Substitutions in a helical minibinder against a calcineurin-like phosphoesterase

The starting design was a 74-residue minibinder that laid two helices across loops and helices of its target, a calcineurin-like phosphoesterase superfamily protein from Microbacteriaceae. All structures and binding effects here were computed, and none was tested experimentally.

Target sequence: MEDARRVPEDGAPTFDFDAVDFVTADHHFGHARIIEHARRPFGNVEEMNSYLVERWNSIVAPDAVVLHLGDLLMASMNDIGDALALTRQLHGRRLLVSGNHDWISRATQTHTRIQSMIPLYEAAGWTVLPEVLNGSRRGRLLRASHYPYDSAAPDKFRKIRPVDDGVPLLHGHTHSWAQTDGRHLMHVGVDAWSFVLVTMGDVDAWLVSLGDEP

Starting binder sequence: GKFARVLKRLQEYLRVTLGRLRRTIRAAQMYARRVAAGGPDVDDNRILLAAQLRNVQRFSDAARYVIRVLKAMQ

This is the structural model for those sequences.
């Protein structure tokens, strides 16, 4: 049996998804307007923030590895310190791929701004990762990005979206309530999961369902 | 008003979450039967079953949260 799940040696993956326990996206801590836009079941931002922290900490052990695919928070430059401080109470070793609302996003910030902001995120306990993760899960190619593949009409994030070459993709951004919306995309944003973090076991189940494994 | 909008969002969220819970329970039942039957796919079916069982608990907890909030709003 040919092992089509094996990552090719040229262009070898740089990220090991076998080291990850949870994947998630789009918490939008501090973002009152997201409640209406994403139709979230909260009366105000304080209620939302508290529930998001409670749900995270109820399932994430202190030593678990969490991969966050971005739009972690929404805050002005004046408020970013407080917003990041709120995230210090989240359990786990926390890895961050930035989304368009994060102050470390190449889509929205200059290189100089990004370099100045990274230490603030690190001080809050976040390890900042590249904006597209190419890697493997149990020998199978897997990719992660804040953004889904762009096979539709252009938007302002097109330059930073990963190119669709058929590799299964974990993503956020859309705020869709659907957990999968195509053949090889899995939406891990909290809006699709009732604010429960996705486990890598859930990812494994999705990968099995793609039917690519003999 | 704001109260009515929050109530509508909570009711919609509960409906969607209960739908997810039902589908997850059905999937767990299906994978449990496949695990019991054995065969060459049993390890894949165990992976699928474990994922569904975790999600049953998670979506049940989410639904209970919203029910508590709705009761408090009376």

The binder's first helix ran along the target loop from Arg39 to Gly43 and reached Trp177 and Ser194. Its second helix lay against the target helix carrying Asp202, Ala205 and Val208, and also touched target Tyr51. Each mutant was built from and compared with the reference, meaning the best design so far.

The first mutant was Arg20Tyr. In the first helix, Arg20 hydrogen-bonded to target Ser194 and to the backbone of Trp177, Asp191 and Ala192. Predicted affinity fell sharply. The mutant could not be placed reliably on the target, perhaps because a rigid ring fit poorly among loops that had accommodated a flexible chain.

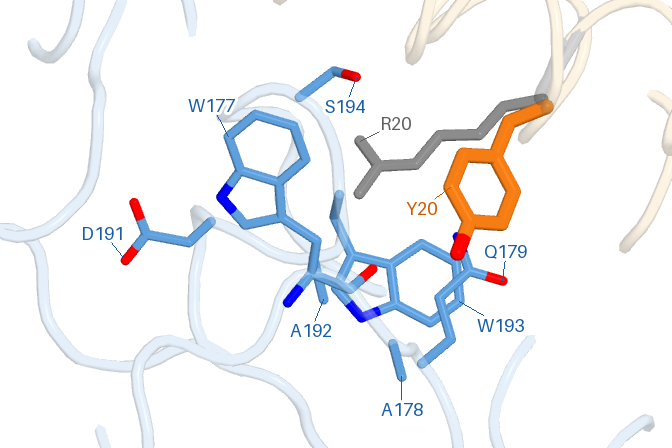
Arg20Tyr laid onto the reference pose, with the old side chain gray, the new one orange, and target residues including Trp177, Asp191 and Ala192 blue. Dashes in these pictures mark polar contacts in a single prediction; only those that persist from model to model count as bonds in the text.

Tyr65Phe removed the hydroxyl from a second-helix ring that rested on target Tyr51. This mutant ranked worse. Phenylalanine touched target Phe42 and Tyr51, but binder Arg9 lost its salt bridge to target Glu36. The hydroxyl may have been useful near target Glu47.

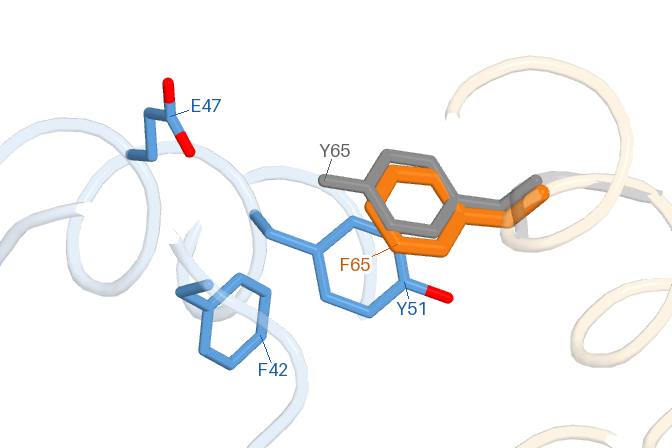
Tyr65Phe with target Phe42, Glu47 and Tyr51.

Val16Ile enlarged a first-helix side chain lying against target Trp177. The substitution was predicted to be harmless but offered no gain, so valine stayed. Isoleucine met the same tryptophan, suggesting that either branched hydrophobic residue covered it adequately.

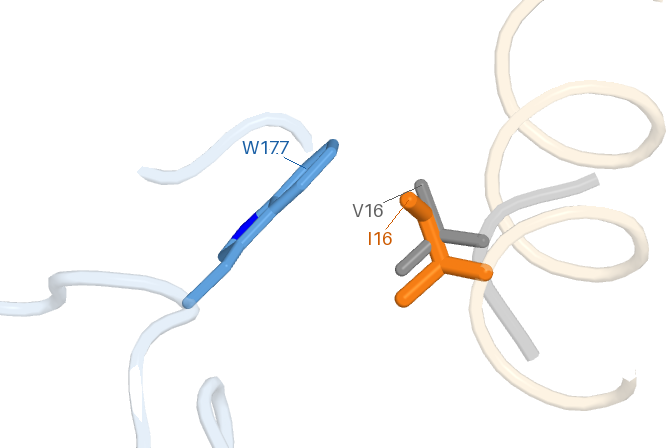
Val16Ile beside target Trp177.

Asp44Trp replaced a small second-helix acid that touched target Val208. The result was a far poorer predicted binder, with no dependable placement. Although the neighboring valine was hydrophobic, there may have been too little room for an indole ring.

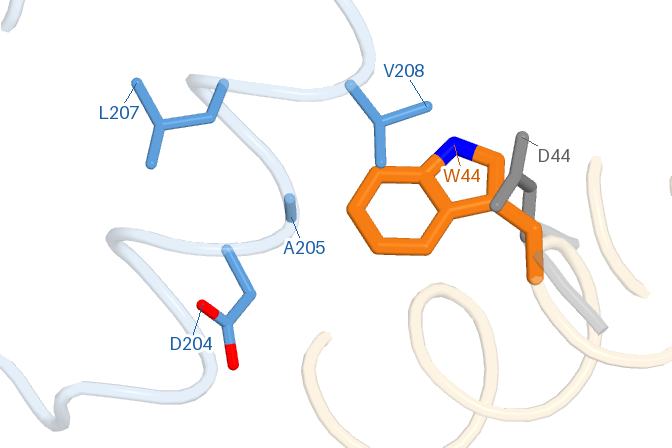
Asp44Trp laid onto the reference pose near target Asp204, Ala205 and Val208.

Tyr13Ile changed a first-helix residue that nestled against target Pro41, Ser194 and Phe195 and hydrogen-bonded to the Ser194 backbone. It was computed to be highly unfavorable, and the binding position became uncertain. Isoleucine probably lacked the reach and flat surface needed to span the two target loops, and its side chain could not hydrogen-bond.

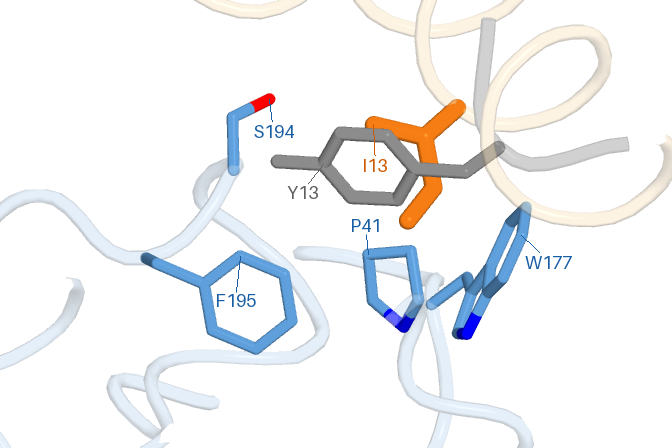
Tyr13Ile among target Pro41, Trp177, Ser194 and Phe195.

Leu10Met put a more flexible hydrophobic chain where the first helix leaned on target Pro41. Predicted affinity was essentially unchanged, and leucine was retained. Methionine reached target Phe42 as well as Pro41, so a little extra nonpolar contact here seemed to be worth little.

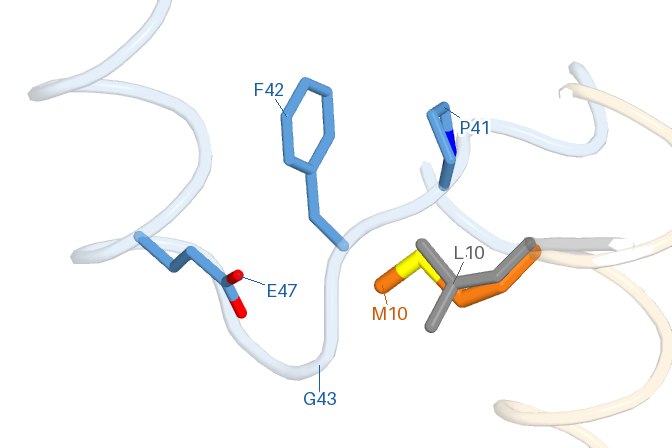
Leu10Met with target Pro41, Phe42, Gly43 and Glu47.

Asn55Tyr exchanged a second-helix amide, hydrogen-bonded to target Asp202, for an aromatic ring. The mutant ranked far worse, and no convincing complex emerged. Both the loss of a short polar link and crowding by the ring were plausible causes.

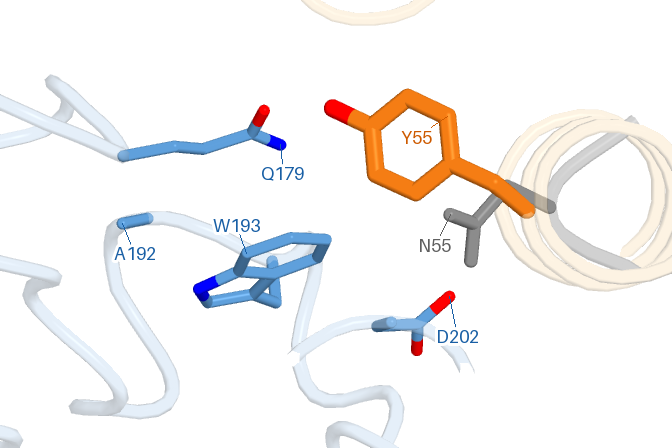
Asn55Tyr laid onto the reference pose near target Gln179, Trp193 and Asp202.

Arg20His shortened the side chain that bonded to the target backbone at Trp177, Asp191 and Ala192. Predicted affinity fell. Histidine kept a hydrogen bond to the Ala192 backbone and rested against target Gln179. Its compact ring apparently gave up much of arginine's bonding without a compensating improvement in fit.

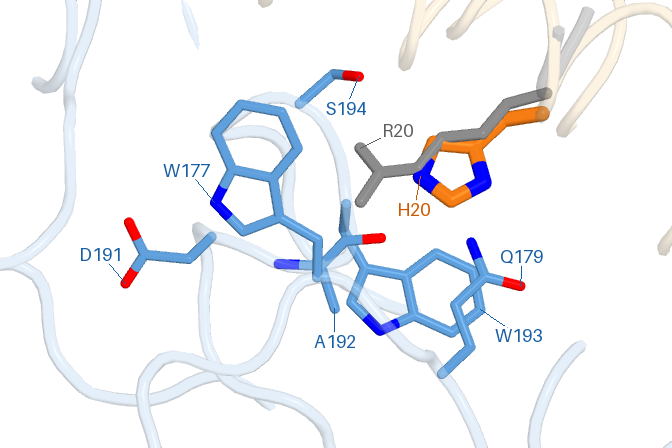
Arg20His with target Trp177, Gln179, Ala192 and their neighbors.

Ala51Val added bulk where the second helix only grazed target Gly201, Asp202 and Ala205. It was predicted to be harmful. Valine made fuller contact with Gly201 and Asp202, so the contacts alone did not explain the result. A tight gap or valine's weaker preference for helices could have been responsible.

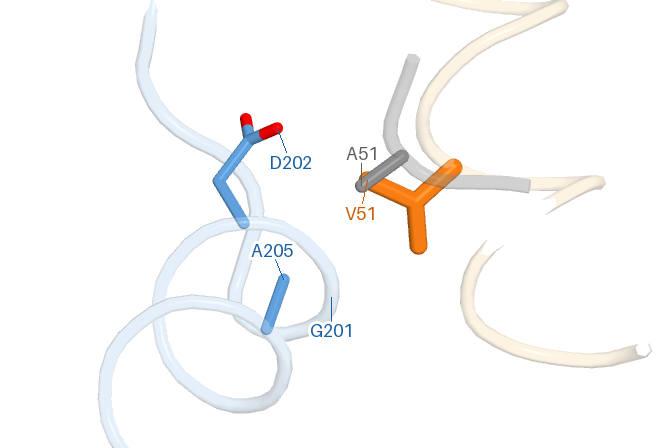
Ala51Val facing target Gly201, Asp202 and Ala205.

Arg20Phe placed a wholly nonpolar ring at the site of arginine's hydrogen bonds to the target loops around Trp177 and Ala192. This was a much poorer predicted binder. The binder shifted, bringing Phe20 against target Asn134, Gly135, Leu141 and Val167, while binder Glu12 left target Trp177. As with tyrosine, a large ring seemed incompatible with the original site.

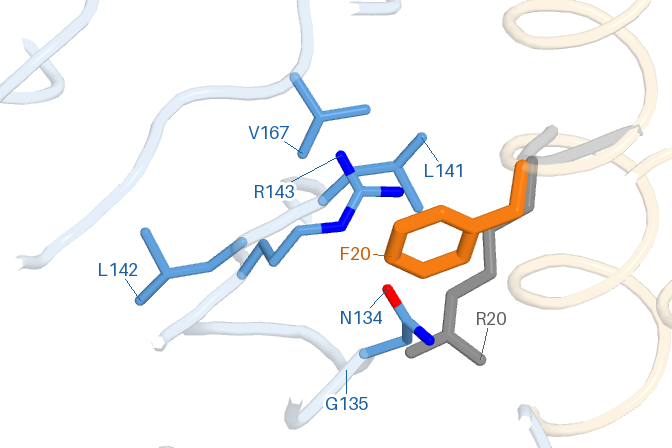
Arg20Phe with the old binder laid onto the new pose, near target Asn134, Gly135, Leu141 and Val167.

Arg54Phe altered a second-helix residue in only glancing contact with target Thr199, Gly201 and Asp202. Predicted affinity dropped steeply, and the model gave no trustworthy arrangement. Arginine's charge near Asp202 may have mattered more than its light contacts implied.

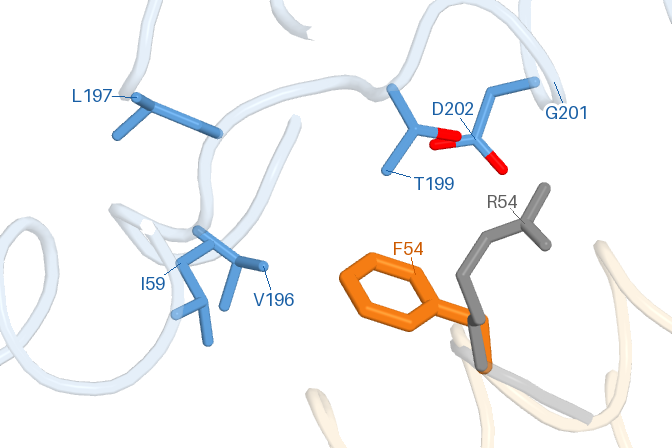
Arg54Phe laid onto the reference pose near target Thr199, Gly201 and Asp202.

Arg54Tyr replaced the same arginine, at the fringe of target Thr199 and Asp202, with a hydroxyl-bearing ring. It too was computed to be strongly unfavorable and left the placement unresolved. The hydroxyl apparently could not make up for the missing charge or the ring's awkward shape.

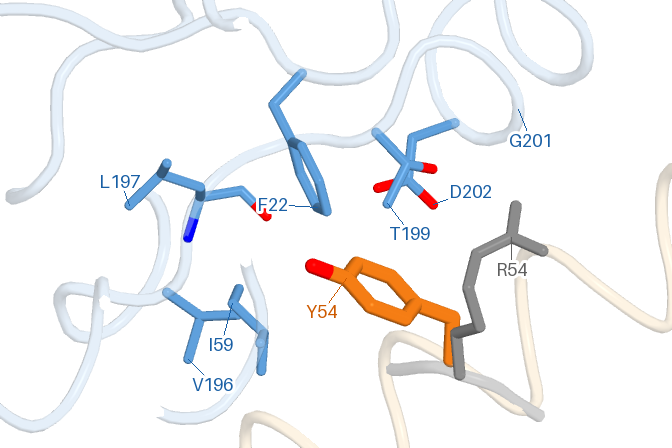
Arg54Tyr laid onto the reference pose near target Leu197, Thr199 and Asp202.

Leu10Arg introduced a positive charge where leucine lay against target Pro41. Predicted affinity rose substantially, and this mutant replaced the starting design as the reference. Arginine preserved the Pro41 packing, hydrogen-bonded to that residue's backbone and formed a salt bridge with target Glu47. Its hydrocarbon stem probably did leucine's job while its tip engaged polar groups that neither leucine nor methionine could use.

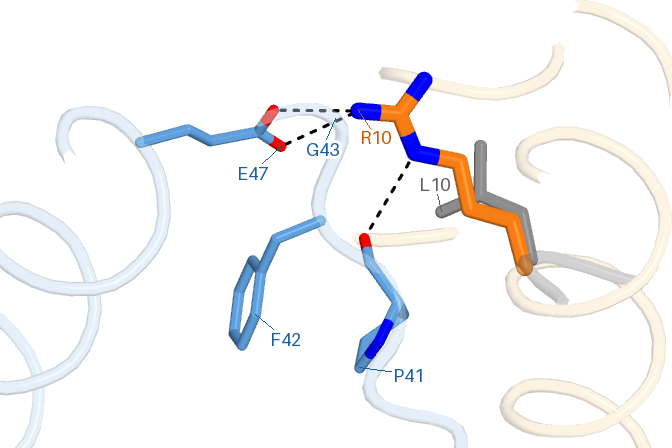
Leu10Arg with target Pro41, Phe42, Gly43 and Glu47.

With Arg10 in place, Arg20Leu substituted an aliphatic side chain for the arginine bonded to target Trp177, Asp191, Ala192 and Ser194. It ranked better and became the reference. Leu20 itself had no persistent target contact, but its neighbors rearranged. Binder Tyr13 traded its contacts with target Ser194 for packing against Trp177, which binder Glu12 no longer touched. Binder Arg9 gained contact with target Ile35, and binder Ile47 with target Ala205. The benefit was presumably indirect, with a helix-friendly residue letting the binder settle differently. The rings at this position had been tried without Arg10, so they were not an exact comparison.

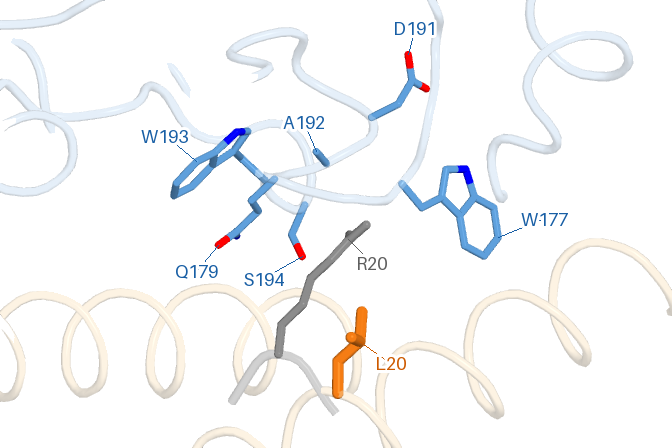
Arg20Leu with target Trp177, Asp191, Ala192 and Ser194.

Asp61Ser removed a second-helix charge that, in this reference, formed a salt bridge with target Arg55. The substitution was predicted to be very harmful. Serine still hydrogen-bonded to Arg55, while binder Arg54 lost its packing against target Asp202. A neutral hydrogen bond seemed a poor replacement for the charge pair.

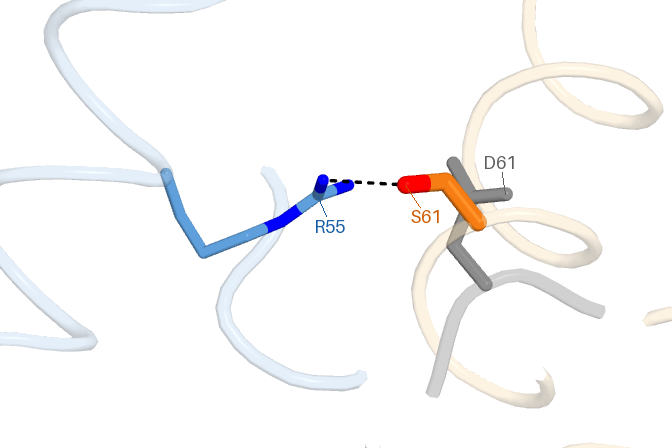
Asp61Ser opposite target Arg55.

Arg58Lys kept the charge of a second-helix residue that paired with target Asp202, lay across Trp193 and Val196, and hydrogen-bonded to the Leu197 backbone. The mutant was a poorer predicted binder. Lysine held on to Asp202 and Val196 but not Trp193 or Leu197. Binder Phe59 gained contact with target Ser194, whereas binder Arg54 lost packing against Asp202 and binder Asn55 lost a hydrogen bond to target Gln179. Arginine's broad, flat tip likely supplied more than charge alone.

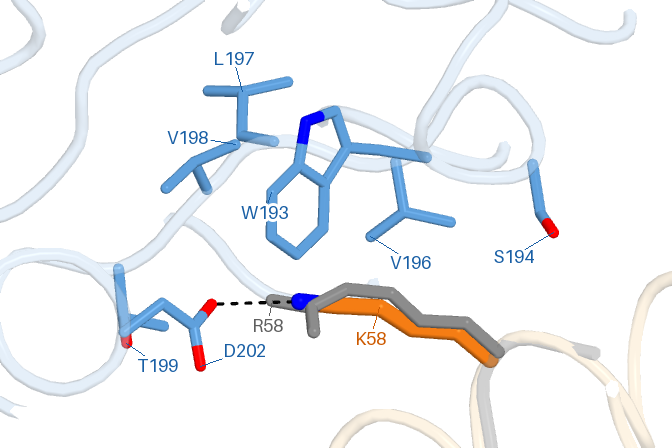
Arg58Lys with target Trp193, Val196, Leu197 and Asp202.

Arg10Leu restored the starting residue in place of the arginine that engaged target Pro41 and Glu47, while keeping Leu20. It ranked far worse and had no well-defined position on the target. This suggested that Leu20 was useful only with Arg10 securing the first helix.

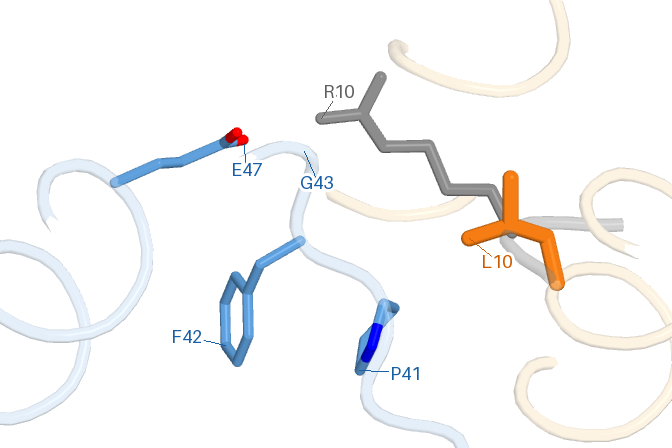
Arg10Leu with target Pro41, Phe42, Gly43 and Glu47.

Arg10Asn swapped that same partner of target Pro41 and Glu47 for a short, neutral amide. Predicted affinity fell a long way. Asparagine touched Pro41 but made neither the backbone hydrogen bond nor the salt bridge. Other contacts shuffled: among them, binder Arg9 regained its salt bridge to target Glu36, while binder Tyr13 left target Trp177 and binder Arg54 lost its hydrogen bond to target Thr199. Polarity without length and charge appeared insufficient.

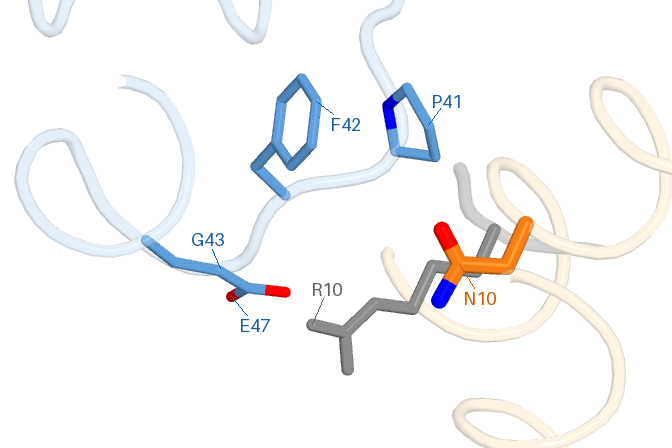
Arg10Asn with target Pro41, Phe42, Gly43 and Glu47.

The best design overall was Leu10Arg + Arg20Leu, a far better predicted binder than the start, with a confidently modeled interface.

Final binder sequence: GKFARVLKRRQEYLRVTLGLLRRTIRAAQMYARRVAAGGPDVDDNRILLAAQLRNVQRFSDAARYVIRVLKAMQ

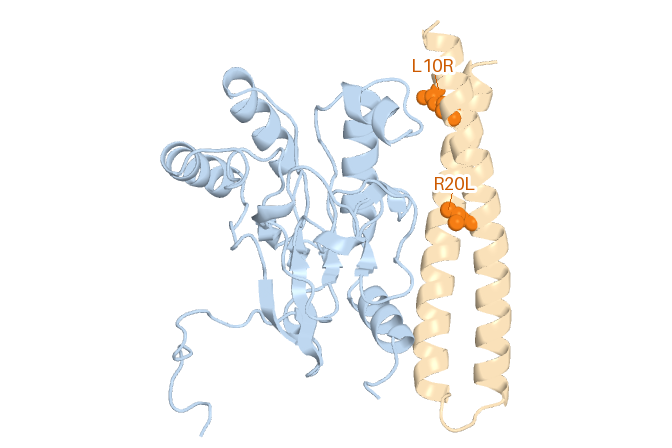
The whole final complex, with the target pale blue, the binder pale orange, and binder Arg10 and Leu20 as orange spheres.

On the binder's first helix, the predictions favored arginine at position 10, long enough to cover target Pro41 and pair with Glu47. They also favored tyrosine at 13 between target Pro41, Trp177 and Phe195, valine or isoleucine at 16 against Trp177, and leucine at 20 when Arg10 was present.

On the second helix, they favored arginines at 54 and 58 around target Asp202, aspartate at 61 opposite target Arg55, and a small polar residue at 55 near target Gln179. Tyrosine was preferred at 65, where in the final model it lay against target Phe42 and Tyr51 and hydrogen-bonded to Glu47. The predictions argued against rings at binder positions 20, 44, 54 and 55, extra bulk at 51, and shortening or neutralizing the charged residues at 10 and 61. Overall, they favored matching this target's charges and exposed loop backbone over adding hydrophobic bulk.